# Nanobody changes against a Paenibacillus NlpC family hydrolase

Target, a cell wall-associated NlpC family hydrolase (possibly one domain of it): MNQVLGTPYLWGGTTKAGFDCSGFILYVLKKFNVDDLPRTSQSQAKVGTPVAKENLRSGDLVFFNTFGNGISHAGIYLGDDQFAHSSSSKGVSISKLSERYYKDRYVTARRVVDKESYLSMVN

Starting nanobody: QVQLVESGGGLVQAEGSLRLSCLVSGDLYGSYTLGWYRQAPGKQREFVARIYVVGITEYADSVRGRFTISKDNSKKTLYLQMGSLQPEDTAVYYCRLNYRRSYWGQGTQVTVSS

Modelled complex:
């Protein structure tokens, strides 16, 4: 059981000792045969297929420009307007895409879980 | 048509353990969430635990560390493992599926005696 909410932020972290934003994504998606993602959020934003916001599904990656100079934050979509992420202020937490802060900083989304892995995830 | 059937409730002594099951029938698509809620007599129904499709779990503070939610997709079953049970855990426990709307089971009674 992955009880990861509340895990502290750690720059460079990829384990339950601490996660940065892109490291958290690597950890969560590993069990769905997604184990070749790049290490940084900037690189993660360029892989897979682009997804329009209205077509998001669980496991899709969402990307934000939080510093004003390009992709600087990422999370994993959970459904129902929600995404999970590791932020420097709260560690691993769940936020809403419609929350003003994230709505204003939203850049793009990427689908990286293939059809068979997605079916196994949901079924 | 989604249907939810809870089982596993019963009478248990304080500090005891119980595992609830919820059989989920019907076709599941999309980004659903499965969870457990409970309602004690005279009280509002309250959140207990939730599991997201990607496997992330969420717990009410009152049960964190004592209860574990899990699912087995091959058996179409959601579980709630309840440990260190106390009389205040006495309630009817409901399985919930949320996908565009909520689907609820009929509930299963859990009674914790002191």
């Amino acid at each position: 059981m992955n009880q990861v909410l509340g895990t502290p932020y750690l720059w460079g972290g990829t384990t339950k000792a601490g996660f940065d934003c892109s490291g958290f994504i690597l950890y969560v998606l590993k069990k769905f045969n997604v184990d070749d993602l790049p290490r940084t959020s900037q690189s993660q934003a360029k892989v897979g297929t682009p997804v329009a916001k209205e077509n998001l599904r669980s496991g899709d990656l969402v990307f934000f420009n939080t510093f004003g100079n390009g992709i600087s934050h990422a999370g994993i979509y959970l459904g129902d307007d929600q995404f999970a992420h590791s932020s420097s202020s709260k560690g691993v937490s769940i936020s809403k895409l419609s929350e003003r802060y994230y709505k204003d900083r939203y850049v793009t989304a990427r689908r990286v879980v293939d059809k068979e892995s997605y079916l196994s995830m949901v079924n | 048509q989604v249907q939810l059937v809870e089982s596993g409730g019963g009478l248990v002594q304080a500090e005891g353990s119980l595992r609830l099951s919820c059989l989920v029938s019907g076709d599941l698509y999309g980004s659903y969430t499965l969870g457990w809620y409970r309602q004690a007599p005279g009280k509002q129904r309250e959140f207990v635990a939730r599991i997201y499709v990607v496997g992330i779990t969420e717990y009410a503070d009152s049960v964190r560390g004592r209860f574990t939610i899990s699912k087995d997709n091959s058996k179409k079953t959601l579980y709630l493992q309840m440990g260190s049970l106390q009389p205040e855990d006495t309630a009817v426990y409901y399985c919930r599926l949320n996908y565009r709307r909520s689907y609820w089971g009929q509930g299963t009674q859990v009674t914790v005696s002191s």

Numbering runs sequentially along each chain, not by an antibody scheme. The site joined the target's N-terminal residues Q3 to L5, its loop residue S58, strand residues L78 and I94, and the C-terminal stretch around M121 and V122. The binder met it through CDR1, CDR2 and framework residues K71, N73 and K76. All structures and binding outcomes here were computed, not measured.

## Candidate 1: I51G/I56G

Two binder CDR2 isoleucines became glycine: I56 had rested against target V4 and L5, while I51 had no steady target contact. The pair was predicted to weaken binding greatly, and no reliable pose emerged. Lost hydrophobic contact, a looser loop, or both could explain this.

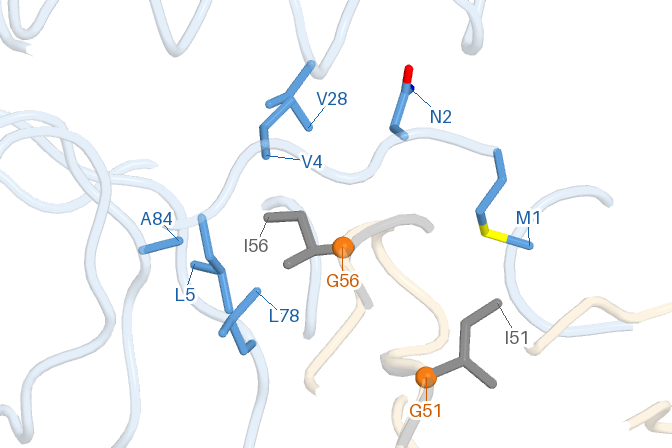
I51G/I56G laid onto the earlier pose, with old side chains gray, new ones orange, and target residues including V4 and L5 blue. Dashes in these pictures mark polar contacts in a single prediction; the text counts only contacts that most of the models share.

## Candidate 2: S31D

In CDR1, binder S31 had hydrogen-bonded to the backbone and side chain of target S58. Aspartate was predicted to strengthen binding and entered the running best. D31 kept both bonds, added one to target Y118, and nestled against R57, S58 and G79. Its carboxylate probably suited the nearby hydroxyl donors and positively charged arginine.

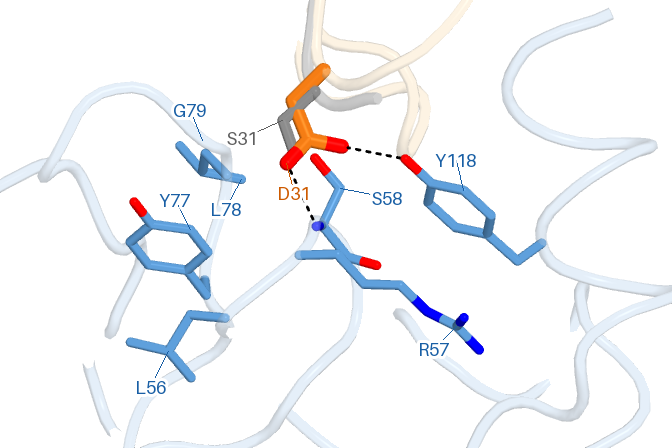
S31D among target R57, S58, G79 and Y118.

## Candidate 3: D31N

Binder D31, which bridged target S58 and Y118, became its neutral amide counterpart. Predicted binding weakened sharply. N31 kept the S58 hydrogen bonds but lost the one to Y118. With size nearly unchanged, the charge or the second acceptor oxygen seemed to matter.

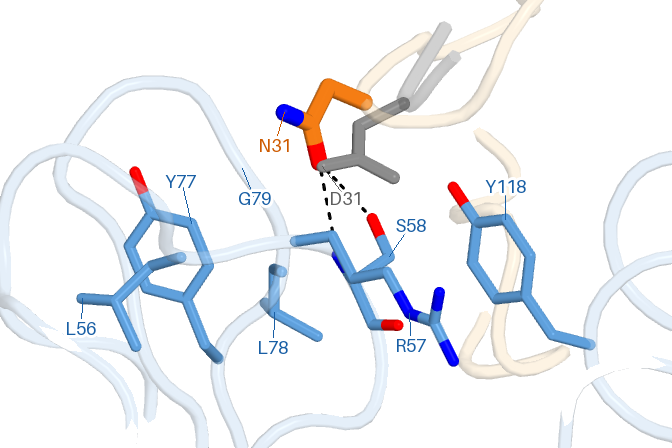
D31N beside target R57, S58 and Y118.

## Candidate 4: Y52E

The ring of binder Y52 in CDR2 had lain against target L78 and I94. Glutamate was predicted to weaken binding severely, and the binder could not be placed with confidence. A flexible, charged side chain was probably a poor cover for these hydrophobic residues.

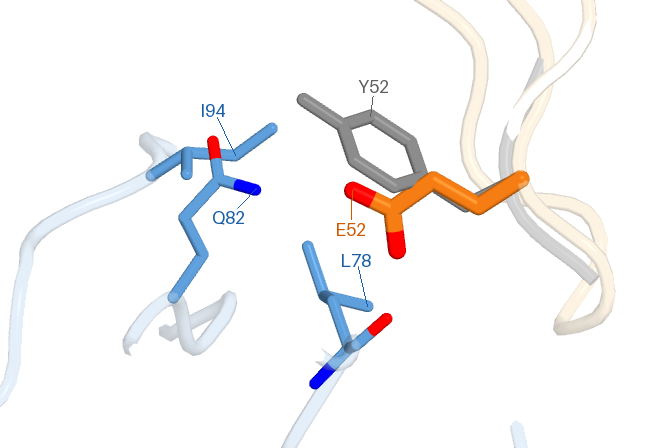
Y52E laid onto the earlier pose, with target L78, Q82 and I94.

## Candidate 5: V53I

Binder V53 in CDR2 had touched target M121 and V122. Adding one carbon was predicted to strengthen binding, so V53I joined S31D in the running best. I53 contacted target S58, Y118 and M121, and the backbone of binder D31 gained a hydrogen bond to Y118. Isoleucine may have better filled the space between the target's loop and helix.

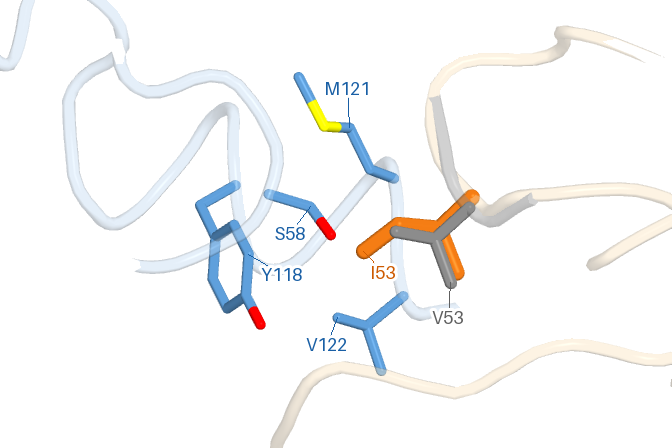
V53I with target S58, Y118, M121 and V122.

## Candidate 6: G30L/I53V

Binder G30 in CDR1 had only grazed target Y118 and V122, while I53 sat against S58, Y118 and M121. Together the changes weakened predicted binding. L30 added no substantial contact, and V53 exchanged target Y118 for V122. Undoing the previous gain could account for the loss, leaving leucine's effect unclear.

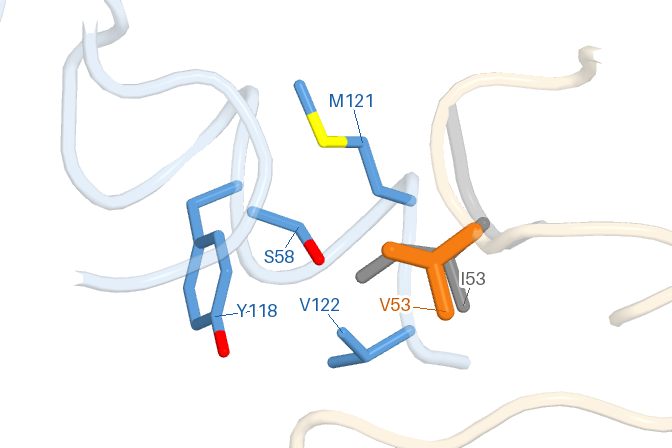
I53V near target S58, Y118, M121 and V122.

## Candidate 7: D31E

Binder D31, bonded to target S58 and Y118, was lengthened by one methylene. This was predicted to weaken binding greatly. E31 kept the side-chain hydrogen bonds but lost its backbone bond to Y118, and binder Y32, I53 and E58 each lost a contact. Accommodating the longer acid probably displaced its neighbours, so charge alone seemed insufficient.

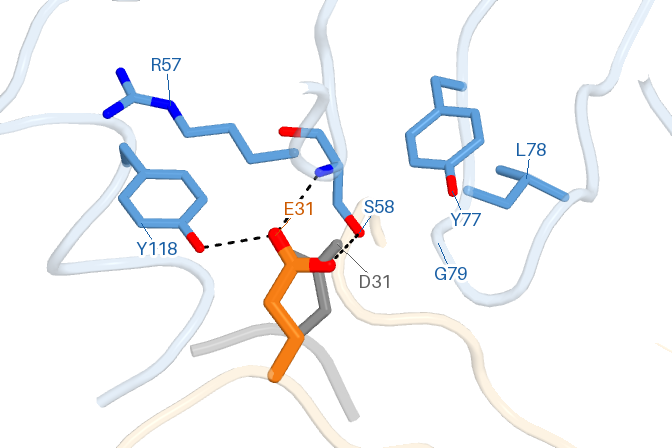
D31E alongside target R57, S58 and Y118.

## Candidate 8: D31Y

Tyrosine replaced binder D31 at its site against target R57, S58 and Y118. Modelled binding was much weaker, with no dependable pose. The neutral ring was probably too bulky for a site that accommodated a short acid.

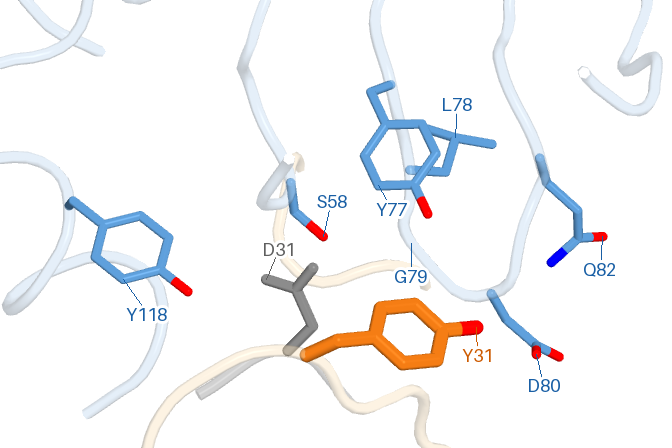
D31Y with target S58, Y77, G79 and Y118.

## Candidate 9: N98G

In CDR3, binder N98 had made only glancing contact with target D80. Removing its side chain was predicted to weaken binding substantially. G98 had no steady target contact, but so small a loss hardly explained the result. Glycine may have made the loop too flexible.

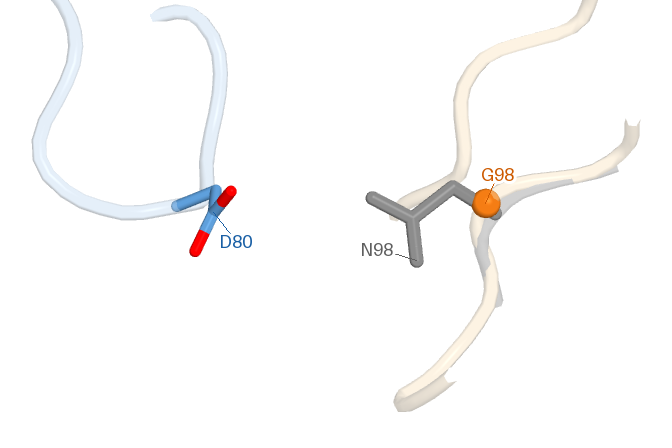
N98G near target D80.

## Candidate 10: T57V/Y59F

Binder T57 in CDR2 had brushed the target's N-terminus, and Y59 had leaned on target Q3. Predicted binding stayed about the same, and the running best was retained. V57 contacted target M1 and Q3, while F59 stayed on Q3. Neither hydroxyl appeared essential here, although opposing effects could have cancelled.

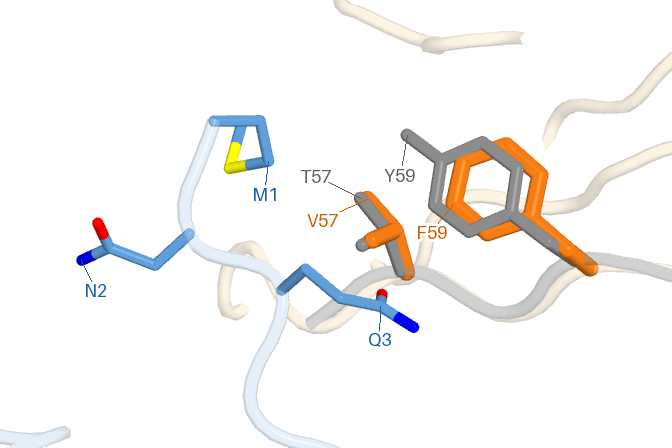
T57V/Y59F beside target M1, N2 and Q3.

## Candidate 11: G55S

Binder G55 in CDR2 had scarcely reached target M1. Serine was predicted to weaken binding. S55 met target K31, but the backbone bond from binder D31 to target Y118 disappeared. The loop may have relied on a backbone shape that glycine adopts more easily.

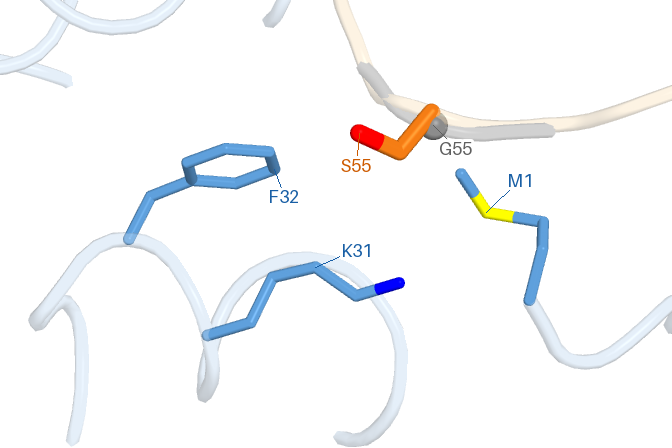
G55S with target M1, K31 and F32.

## Candidate 12: Y32D/I53V

Binder Y32 in CDR1 had covered target V122 and bonded to its backbone, while I53 touched S58, Y118 and M121. A large weakening of binding was predicted. D32 made no steady contact, V53 missed target Y118, and binder K71 lost its bond to target M121. The hold on the C-terminal helix probably loosened, with both changes potentially contributing.

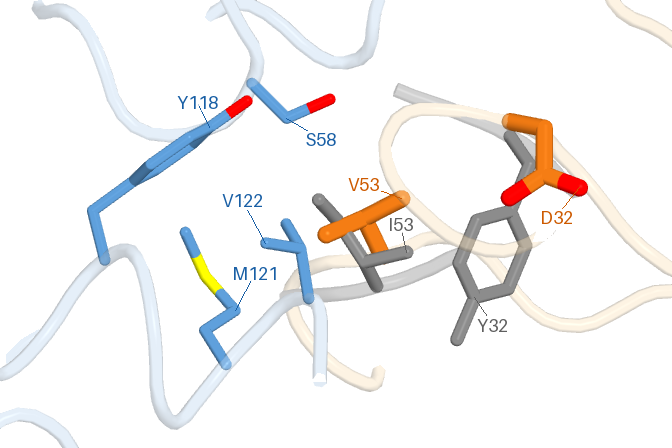
Y32D/I53V near target Y118, M121 and V122.

## Candidate 13: D31M/G55I

Hydrophobic residues replaced binder D31, the partner of target S58 and Y118, and G55, which lay lightly against target M1. The combination was predicted to weaken binding severely and gave no trustworthy pose. Methionine could not reproduce the carboxylate's bonds, and isoleucine may have strained CDR2, but their effects were not separable.

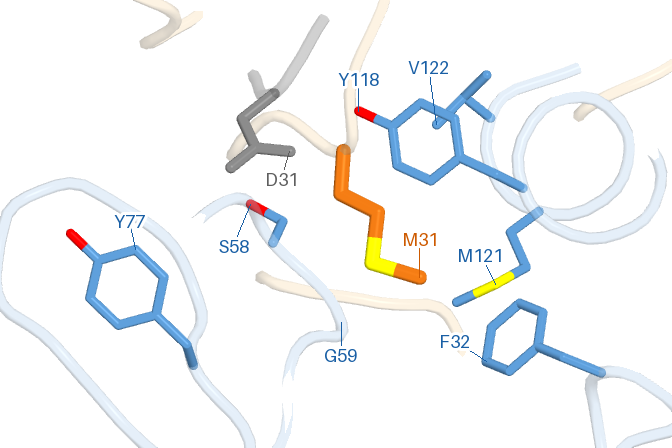
D31M among target S58, Y77, Y118 and M121.

## Candidate 14: D31S/N98L

Binder D31 had engaged target R57, S58 and Y118, while N98 skimmed target D80. Predicted binding became far weaker. S31 bonded to Y118 and the S58 backbone, but lost the S58 side-chain bond and the close fit against R57 and S58. L98 remained peripheral. Losing aspartate probably contributed, as candidate 2 suggested, though leucine may also have carried a cost.

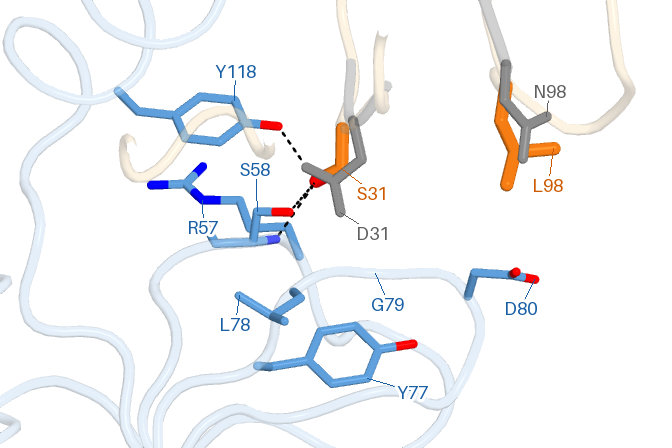
D31S/N98L with target R57, S58, D80 and Y118.

## Candidate 15: Y52F/E58D

Binder Y52 had contacted target L78 and I94, and E58, also in CDR2, had touched target L5 and I94. Trimming both was predicted to strengthen binding, and both changes entered the running best. F52 kept its contacts and added target Q82, D58 retained L5, and binder R50 gained a hydrogen bond to Q82. The smaller side chains may have let CDR2 settle closer, though neither was tested alone.

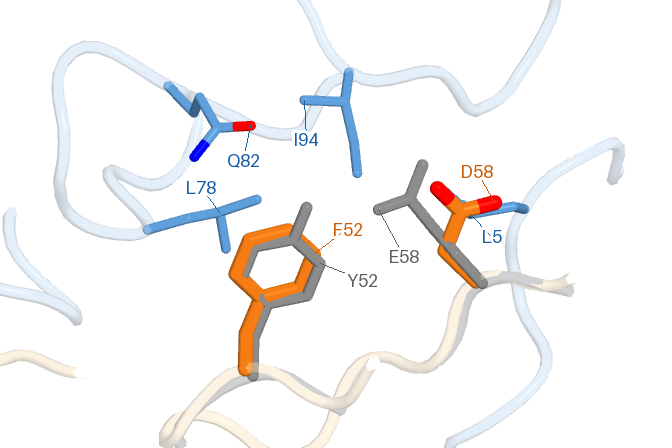
Y52F/E58D beside target L5, L78, Q82 and I94.

## Candidate 16: I53W

Tryptophan replaced binder I53 between target S58, Y118 and M121. The change was predicted to weaken binding greatly. W53 kept those contacts and reached target F32, but binder D31 lost contact with target R57 and G79, and binder Y32 lost its bond to target V122. The large ring probably disturbed the seating of CDR1.

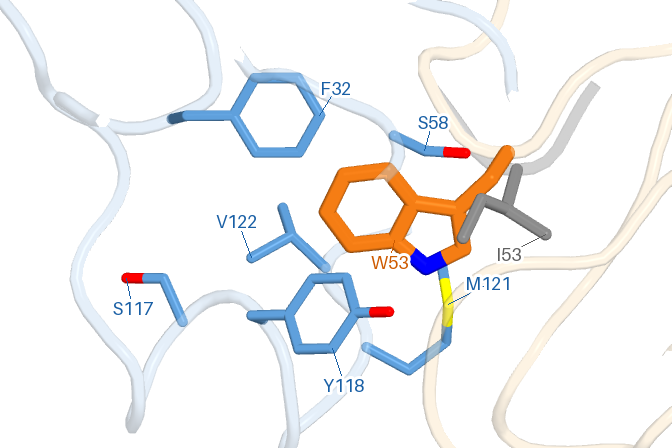
I53W among target F32, S58, Y118 and M121.

## Candidate 17: G30A/D58V

Binder G30 had lain at the edge of target Y118 and V122, and D58 against target L5. Computed binding weakened sharply. Both new residues kept similar contacts, but binder R50, V54 and G55 lost their respective interactions with target Q82, F32 and N2. The acid may have positioned R50, or alanine may have altered CDR1.

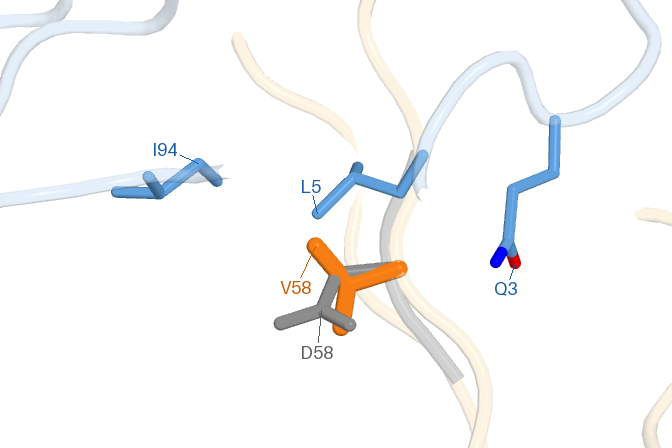
D58V near target Q3, L5 and I94.

## The final design and what the target wants

Candidate 15 was the overall best. It carried S31D/Y52F/V53I/E58D, had a confidently modelled interface, and was predicted to bind far more strongly than the start.

Final nanobody: QVQLVESGGGLVQAEGSLRLSCLVSGDLYGDYTLGWYRQAPGKQREFVARIFIVGITDYADSVRGRFTISKDNSKKTLYLQMGSLQPEDTAVYYCRLNYRRSYWGQGTQVTVSS

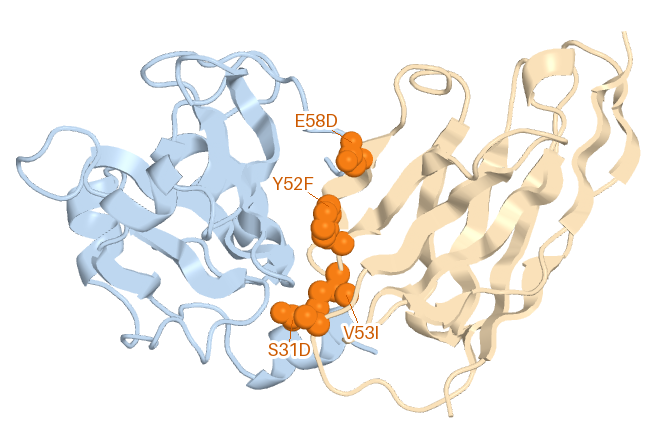
The final complex, with the target pale blue, the binder pale orange, and side chains that differ from the start as orange spheres.

The predictions favored a short acid at binder position 31, bridging target S58 and Y118 beside R57. At binder 53 they favored isoleucine over both valine and tryptophan. The preferred design placed aromatic rings at 32, against target V122, and at 52, against target L78 and I94, with F52 favored in combination with D58. It also retained hydrophobic I56 against target V4 and L5, glycine at 55, and N98, which in the final model hydrogen-bonded to target D80. Binder positions 57 and 59 tolerated losing their hydroxyls together.

The predictions argued against neutral or longer residues at binder 31, glutamate at 52, great bulk at 53 and glycine at 98. Less directly, paired changes cautioned against aspartate at 32, valine at 58 and glycines at 51 and 56. Overall, they favored side chains that fitted their own site while preserving their neighbours' hydrogen bonds.